User: A proline sits in a target loop beside hydrophobic strands and helices. The target is the T6SS immunity protein Tdi1 C-terminal domain-containing protein from Actinomycetes, possibly just one domain of it, and the partner is an 86-residue helical minibinder.

Target sequence: MAIGAGSSFGNGIIRIHDAHQSRRAVALIGEVFPEYQGRVIPFAKDWLGRQFAVPTHDGLPTADRILLMEPGSGDAFVVDVTLADLFDQEMVEEPDTFLAADLFAEWRRQYPGRVPADECVGFKVPLFLGGQGEVENLEVSDEEVYWGLFGQLRSQVKG

Starting binder: SDKDDLIEYLKEFFIELFKDYYQQYFGEDVDDDEFEEKVDEKVEELEDEEFEDENFELKLFARFLELFLEVLYEFIKDGGLFFSLR

The predicted pose of the binder on its target:
């Protein structure tokens, strides 16, 4: 495996995409968030299977914001940070805000293994269907199945 | 394992990412030689930058992603007129 490819940090809390994973992420994003198809450049994913992406407008990338795309809630959040600020300061100083680090620590105390790159810790019951953001509502899921299922459920609920 | 090896890997990664995004947005293949030349010029600037030892790989990735986005923006905005603003 090439240096930096699929590299995980913080005991697996976040992973940096390689080209294959970014292509795969574009497809997954299209299943849950069809309104963003062709309008994102995914660059990382976290332990909850959320995608971090650069938004684009008319093909032009933006430099002062990112998208945090969360299948569990069916929401895509705009985070007004530069990439430098995100990686140099915000993830280091505010890991619970950006990566749910307190929940990750609780998860790891109960399930100490690393999650493989093609899996994620997903919600058993989606948040948009009343599931809670607690360890009891988490399980290891196949990433493609998780995004596909939650995309189908989201389309039935959110329209 | 060292900075030079990671830089070479990231160049390859971002060239592939550029090709994929360009085809996805425009529906056609691209000659990536101009993109590669711009990336190489920007990498020379990056090679002079200092990085803190902690989280070196993540910070280098962020700088490459920023370089990639700058080059992509100019390529798309100007219809392939790279490097005109030096």
């Amino acid at each position: 495996m090439a240096i930096g490819a699929g590299s995980s940090f913080g005991n697996g809390i976040i992973r940096i995409h390689d080209a294959h994973q970014s292509r795969r992420a574009v497809a997954l994003i299209g299943e849950v968030f069809p309104e963003y198809q062709g309008r994102v450049i995914p660059f990382a994913k976290d332990w909850l299977g959320r995608q971090f992406a650069v938004p684009t407008h008319d093909g032009l990338p933006t430099a002062d914001r990112i998208l945090l795309m969360e299948p569990g809630s069916g929401d895509a959040f705009v985070v007004d940070v530069t990439l430098a600020d995100l990686f140099d300061q915000e993830m280091v100083e505010e890991p619970d805000t950006f990566l749910a680090a307190d929940l990750f620590a609780e998860w790891r105390r109960q399930y100490p293994g690393r999650v493989p790159a093609d899996e994620c810790v997903g919600f058993k019951v989606p948040l948009f269907l009343g599931g809670q953001g607690e360890v009891e509502n988490l399980e290891v899921s196949d990433e493609e199945v998780y995004w596909g299922l939650f995309g189908q459920l989201r389309s039935q609920v959110k329209g | 394992s060292d900075k030079d090896d990671l830089i070479e890997y990231l160049k390859e990664f971002f060239i592939e990412l550029f090709k994929d995004y360009y085809q996805q947005y425009f529906g056609e293949d691209v000659d990536d030689d101009e993109f590669e030349e711009k990336v190489d010029e920007k990498v020379e600037e990056l090679e002079d930058e200092e990085f803190e030892d902690e989280n070196f790989e993540l910070k280098l990735f962020a700088r490459f992603l920023e370089l990639f986005l700058e080059v992509l923006y100019e390529f798309i905005k100007d219809g392939g007129l790279f490097f005109s603003l030096r």

Reply: That proline is the target's Pro61. Every structure and binding effect here, however plausible, is computed rather than measured. Each variant edits the binder and is compared with the baseline, the best design so far.

User: Is Glu16Arg + Leu65Val likely to make the binder stickier?

Reply: No, likely less sticky, so the baseline stays. In helix 3, Leu65 rests on the target's Phe43 and Leu83, which a shorter valine may not reach. In helix 1, Glu16 grazes target Arg23, which could repel another arginine. The variant has no reliable pose, so both explanations are inferences.

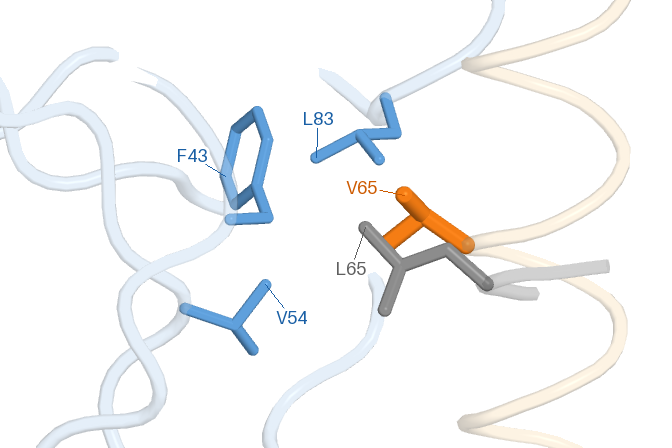
Leu65Val near target Phe43, Val54 and Leu83, with the old side chain gray, the new one orange and target residues blue. Throughout, dashed lines are the polar contacts of just the one model drawn; the description keeps to bonds found in a majority of the models.

User: Suppose someone swaps in Phe61Met + Ala62Ser. Is that a predicted upgrade?

Reply: No, a predicted downgrade, and it is dropped. The binder's Phe61 lies against target Ile16, Phe43 and Phe87, and Ala62 also meets Phe87. Losing a ring and adding a hydroxyl may suit this oily patch poorly, though the new pose is too uncertain to tell.

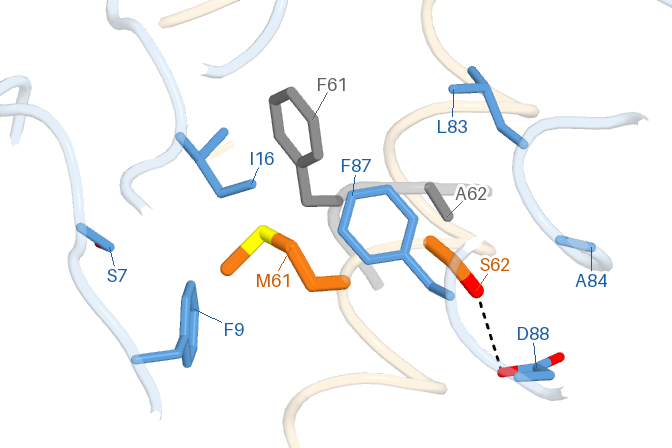
Phe61Met + Ala62Ser near target Phe9, Ile16, Leu83 and Phe87.

User: Tell me what Leu72Phe does to predicted affinity.

Reply: It raises predicted affinity and becomes the baseline. Leu72, in helix 3, touches target Pro61. Phenylalanine keeps that contact and reaches target Ile41, plausibly because its broad ring covers more nonpolar surface. The binder's Tyr21 also switches its backbone hydrogen bond from target Gly59 to Gly38.

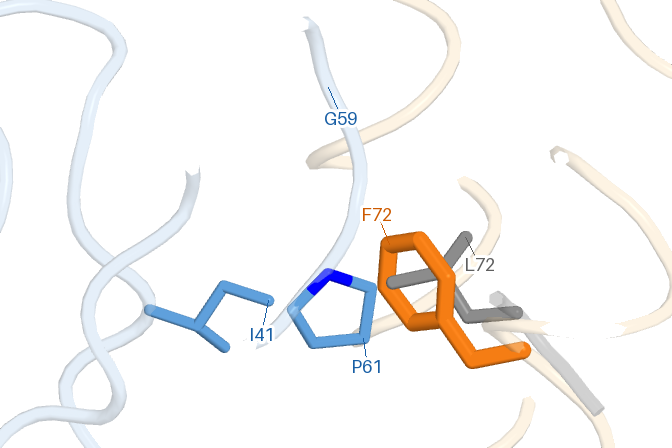
Leu72Phe beside target Ile41, Gly59 and Pro61.

User: Assess whether Asp5Arg + Tyr73Trp damages modelled binding.

Reply: It does; modelled binding suffers badly, and the baseline stands. Tyr73 sits against target Leu60 and Pro61, where tryptophan may be too bulky. Asp5 only brushes target Ile3, but its edit reverses a charge. With no dependable pose, neither edit can be singled out.

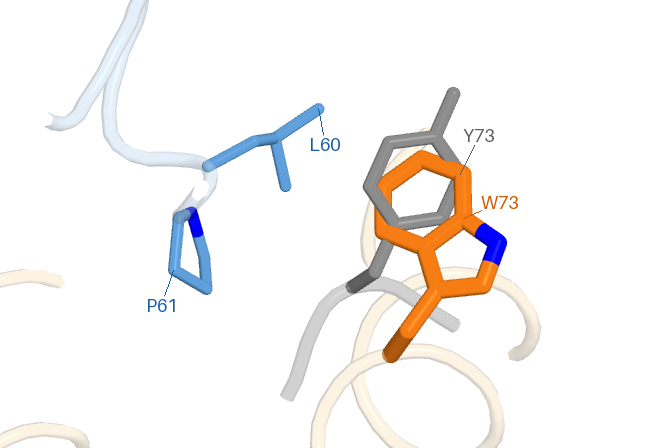
Tyr73Trp beside target Leu60 and Pro61.

User: How does Phe13Leu + Leu69Ile affect the computed favourability of binding?

Reply: Computed favourability goes up, and both edits carry forward. Leu13 keeps the phenylalanine's contacts with target Asp18 and Ala19 but loses His17. Ile69 stays on target Val54, Pro61 and Ala63 while trading Leu83 for Thr62, so its branching may fit the loop better. The binder's Phe18 now meets target Ile41 as Phe72 leaves it. The credit cannot be divided between the edits.

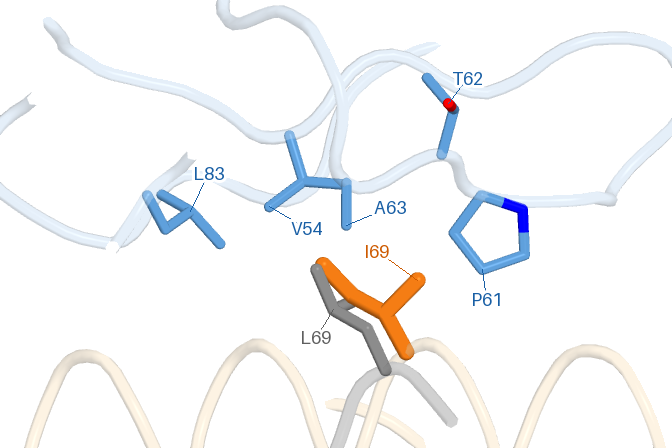
Leu69Ile among target Val54, Pro61, Thr62, Ala63 and Leu83.

User: Can the Tyr9Gly + Asp20Arg variant out-bind the baseline in the predictions?

Reply: No, it is predicted to fall far short and is set aside. Tyr9 lies on target Gly4 and hydrogen-bonds to the Ala5 backbone, while Asp20 forms a salt bridge with target Arg23. No trustworthy pose emerges, but glycine removes the ring and may loosen helix 1, and arginine would put like charges together.

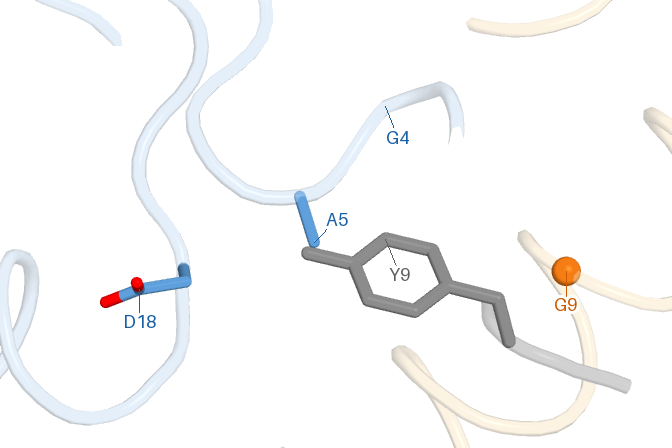
Tyr9Gly near target Gly4, Ala5 and Asp18.

User: Is Phe18Leu + Leu58Ile likely to give a stickier binder?

Reply: No, likely much less sticky, so neither is kept. Phe18 covers target Ile41, and Leu58 nestles among target Phe9, Ile16 and Phe87. Both replacements remain hydrophobic, which suggests that reach or shape matters, though the model cannot place this variant with confidence.

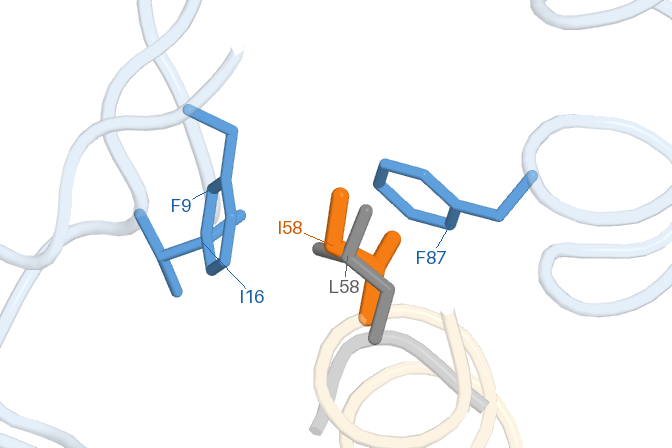
Leu58Ile near target Phe9, Ile16 and Phe87.

User: Would swapping in Glu66Phe + Phe72Glu be an upgrade for predicted binding?

Reply: No, a steep predicted downgrade, leaving the baseline intact. Glu66 touches target Leu83 and hydrogen-bonds to the Ala84 backbone, a bond phenylalanine's side chain cannot make. Glu72 would put a charge where a ring covers target Pro61. Either could be costly, and the new pose is unresolved.

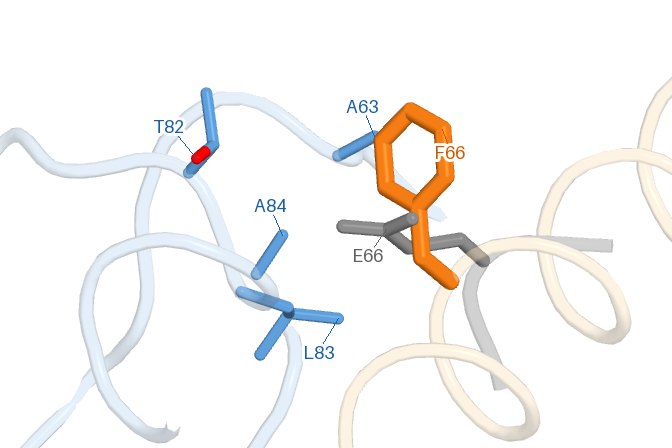
Glu66Phe near target Ala63, Thr82, Leu83 and Ala84.

User: What does Ile76Val + Leu85Ala do to computed affinity?

Reply: It raises computed affinity, and this becomes the baseline. Both edits shrink side chains in helix 3. Val76 touches target Leu60 just as isoleucine does, and position 85 has no lasting target contact either way. The binder's Tyr25 loses its hydrogen bond to the target's Gly59 backbone. The contacts do not explain the gain.

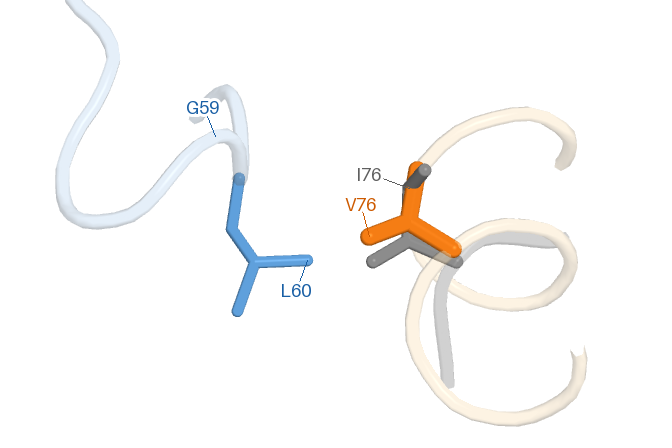
Ile76Val beside target Gly59 and Leu60.

User: Assess whether Glu16Trp + Glu66Trp harms predicted binding.

Reply: It does; predicted binding suffers severely, so both are discarded. In this baseline Glu16 touches target Ala19 and forms a salt bridge with Arg23, while Glu66 still bonds to the target's Ala84 backbone. Tryptophan can replace neither polar interaction and adds bulk. That fits the earlier losses involving these positions, but again there is no credible pose and neither edit is tested alone.

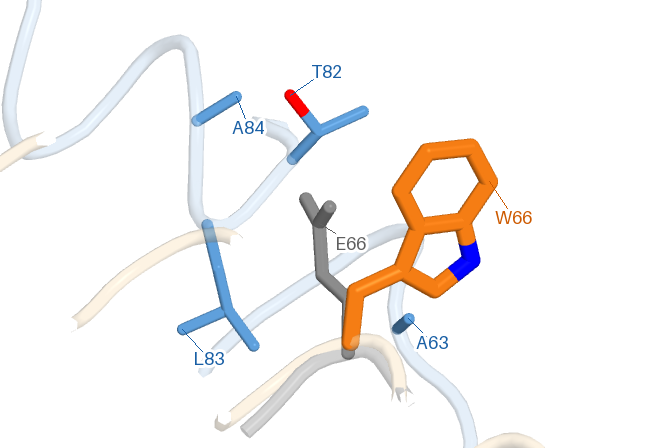
Glu66Trp laid onto the earlier design's pose, near target Ala63, Thr82, Leu83 and Ala84.

User: How does modelled binding favourability respond to Leu65Met + Tyr73Asn?

Reply: Modelled favourability goes up, and both join the baseline. Met65 keeps leucine's contacts with target Phe43, Val54 and Leu83; its long, flexible chain may fit where valine seems too short. Asn73 stays on target Leu60 and adds a hydrogen bond to the Pro61 backbone, so a compact polar group may suit this loop better than a large ring. Elsewhere, the binder's Glu57 gains a bond to the target's Ile3 backbone, and Glu66 slips off target Leu83. Either edit could drive the gain.

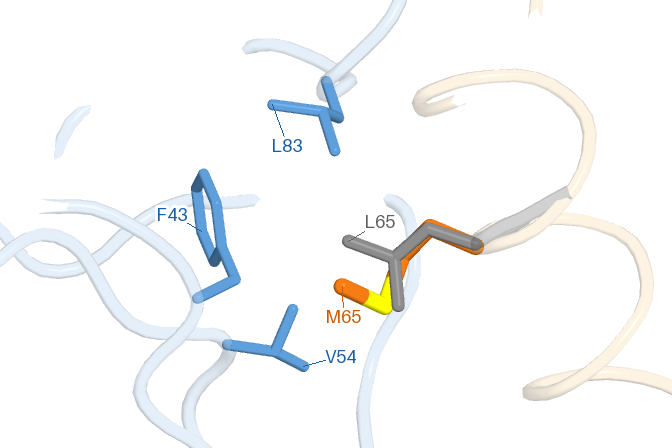
Leu65Met against target Phe43, Val54 and Leu83.

User: Is the Tyr21Phe variant expected to out-bind the baseline?

Reply: No, it roughly ties in the predictions and is not adopted. Removing this helix 1 hydroxyl costs hydrogen bonds to target Thr56 and the Gly38 backbone. The ring stays on target Ile41, Thr56 and Gly59 and adds Arg39 and Pro61, so extra packing may offset the lost bonds.

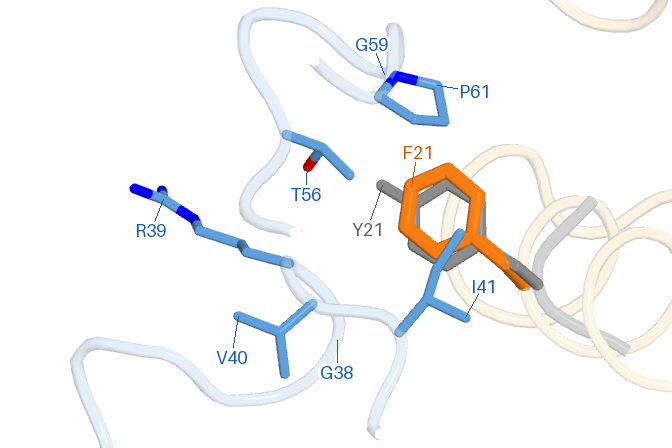
Tyr21Phe among target Gly38, Arg39, Ile41, Thr56, Gly59 and Pro61.

User: Is Leu6Lys + Phe26Gln likely to make it stickier?

Reply: No, likely far less sticky, and the baseline holds. Leu6 leans on target Met1 and Ile3, while Phe26 just skims target Gly59. Neither polar replacement keeps a stable target contact. Losing hydrophobic cover at the target's N-terminus is a plausible cause, although the Phe26 edit may contribute.

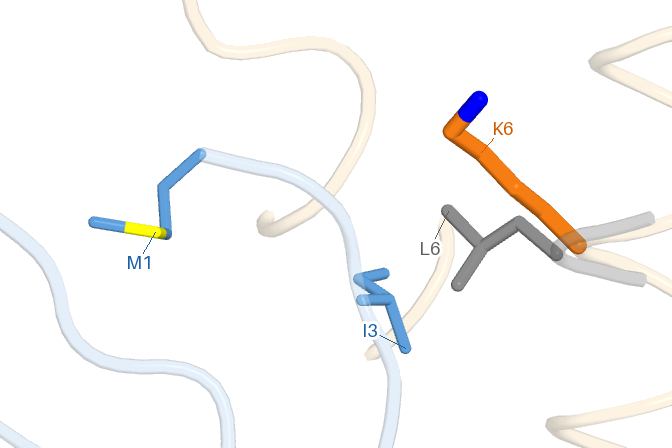
Leu6Lys near target Met1 and Ile3.

User: Suppose someone tries Tyr21Phe + Val39Ala. Is that a computed upgrade?

Reply: No, more of a wash in the predictions, so the baseline is unchanged. Phe21 again trades hydrogen bonds for contacts with target Arg39 and Pro61. The binder's position 39, in helix 2, makes no persistent target contact with either side chain, and trimming it appears to matter little.

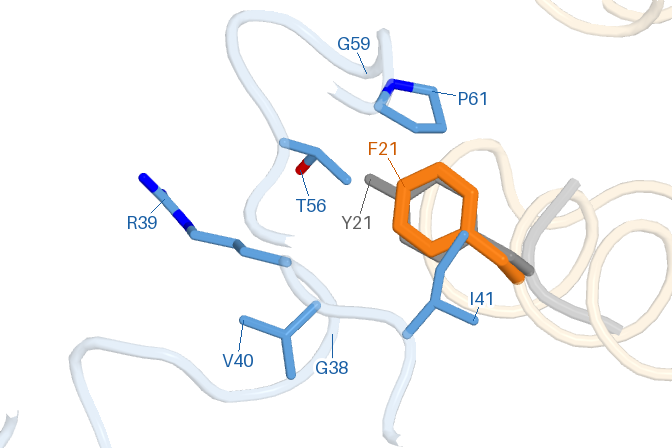
Tyr21Phe beside target Gly38, Arg39, Ile41, Thr56, Gly59 and Pro61.

User: Tell me what Leu10Pro + Glu57Tyr does to expected affinity.

Reply: It lowers expected affinity sharply and is not kept. Glu57 touches target Met1, Ala2, Ile3 and Phe9 and hydrogen-bonds to the Ala2 and Ile3 backbone; tyrosine retains only packing against Ile3. Pro10 loses leucine's faint touch on target Ile3 and may distort helix 1. The binder shifts, its Phe18 leaves target Ile41 and its Tyr21 loses its hydrogen bonds. A new salt bridge from binder Arg63 to target Asp88 apparently cannot compensate.

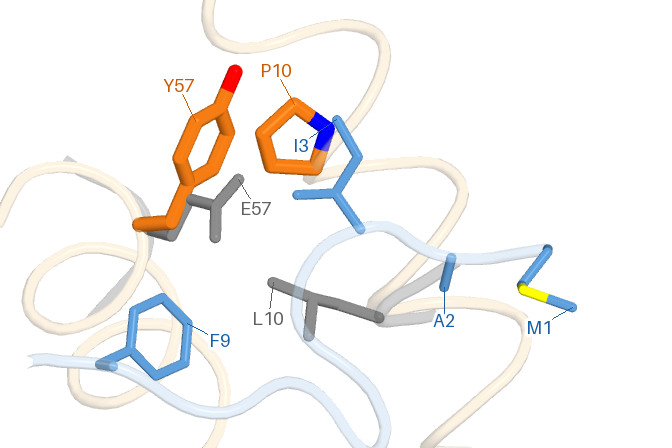
Leu10Pro + Glu57Tyr near target Met1, Ala2, Ile3 and Phe9.

User: Which design is best overall?

Reply: The one carrying Phe13Leu + Leu65Met + Leu69Ile + Leu72Phe + Tyr73Asn + Ile76Val + Leu85Ala. It is predicted to bind far better than the start, with a confidently modelled interface.

Final binder: SDKDDLIEYLKELFIELFKDYYQQYFGEDVDDDEFEEKVDEKVEELEDEEFEDENFELKLFARFMELFIEVFNEFVKDGGLFFSAR

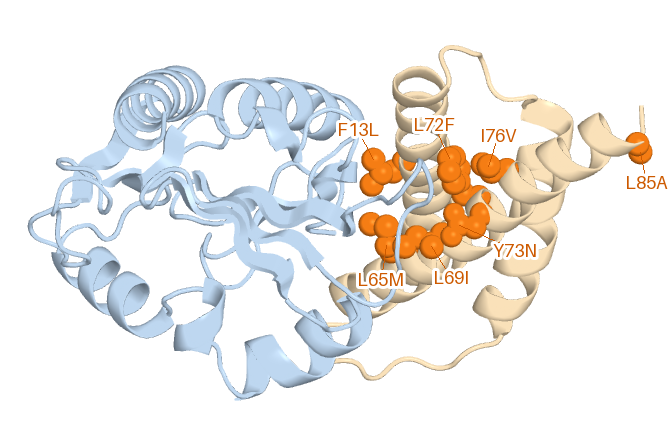
The whole final complex, with the target pale blue, the binder pale orange and side chains that differ from the start as orange spheres.

User: What does this target want from a binder?

Reply: The predictions favor a hydrophobic face on helix 3. Binder Leu58, Phe61, Ala62 and Met65 cover the patch formed by target Phe9, Ile16, Phe43, Val54, Leu83 and Phe87. Along the target's Pro61 loop, they favor branched Ile69, aromatic Phe72, compact hydrogen-bonding Asn73 and small Val76.

On helix 1, they favor acidic Glu16 and Asp20 facing target Arg23, Leu13 against target Ala19, and Phe18 with either tyrosine or phenylalanine at 21 over target Ile41. Binder Leu6 and Tyr9, together with Glu57 from helix 3, hold the target's N-terminus.

The predictions argue against positive charge facing target Arg23, charge at binder positions 6 or 72, large rings at 16, 57 or 66, tryptophan at 73, valine at 65, reshaping the residues at 18, 58, 61 or 62, and glycine or proline within helix 1. Apart from the edits at 72 to phenylalanine and at 21, these preferences come from paired edits or contacts alone, so they remain tentative for any single position.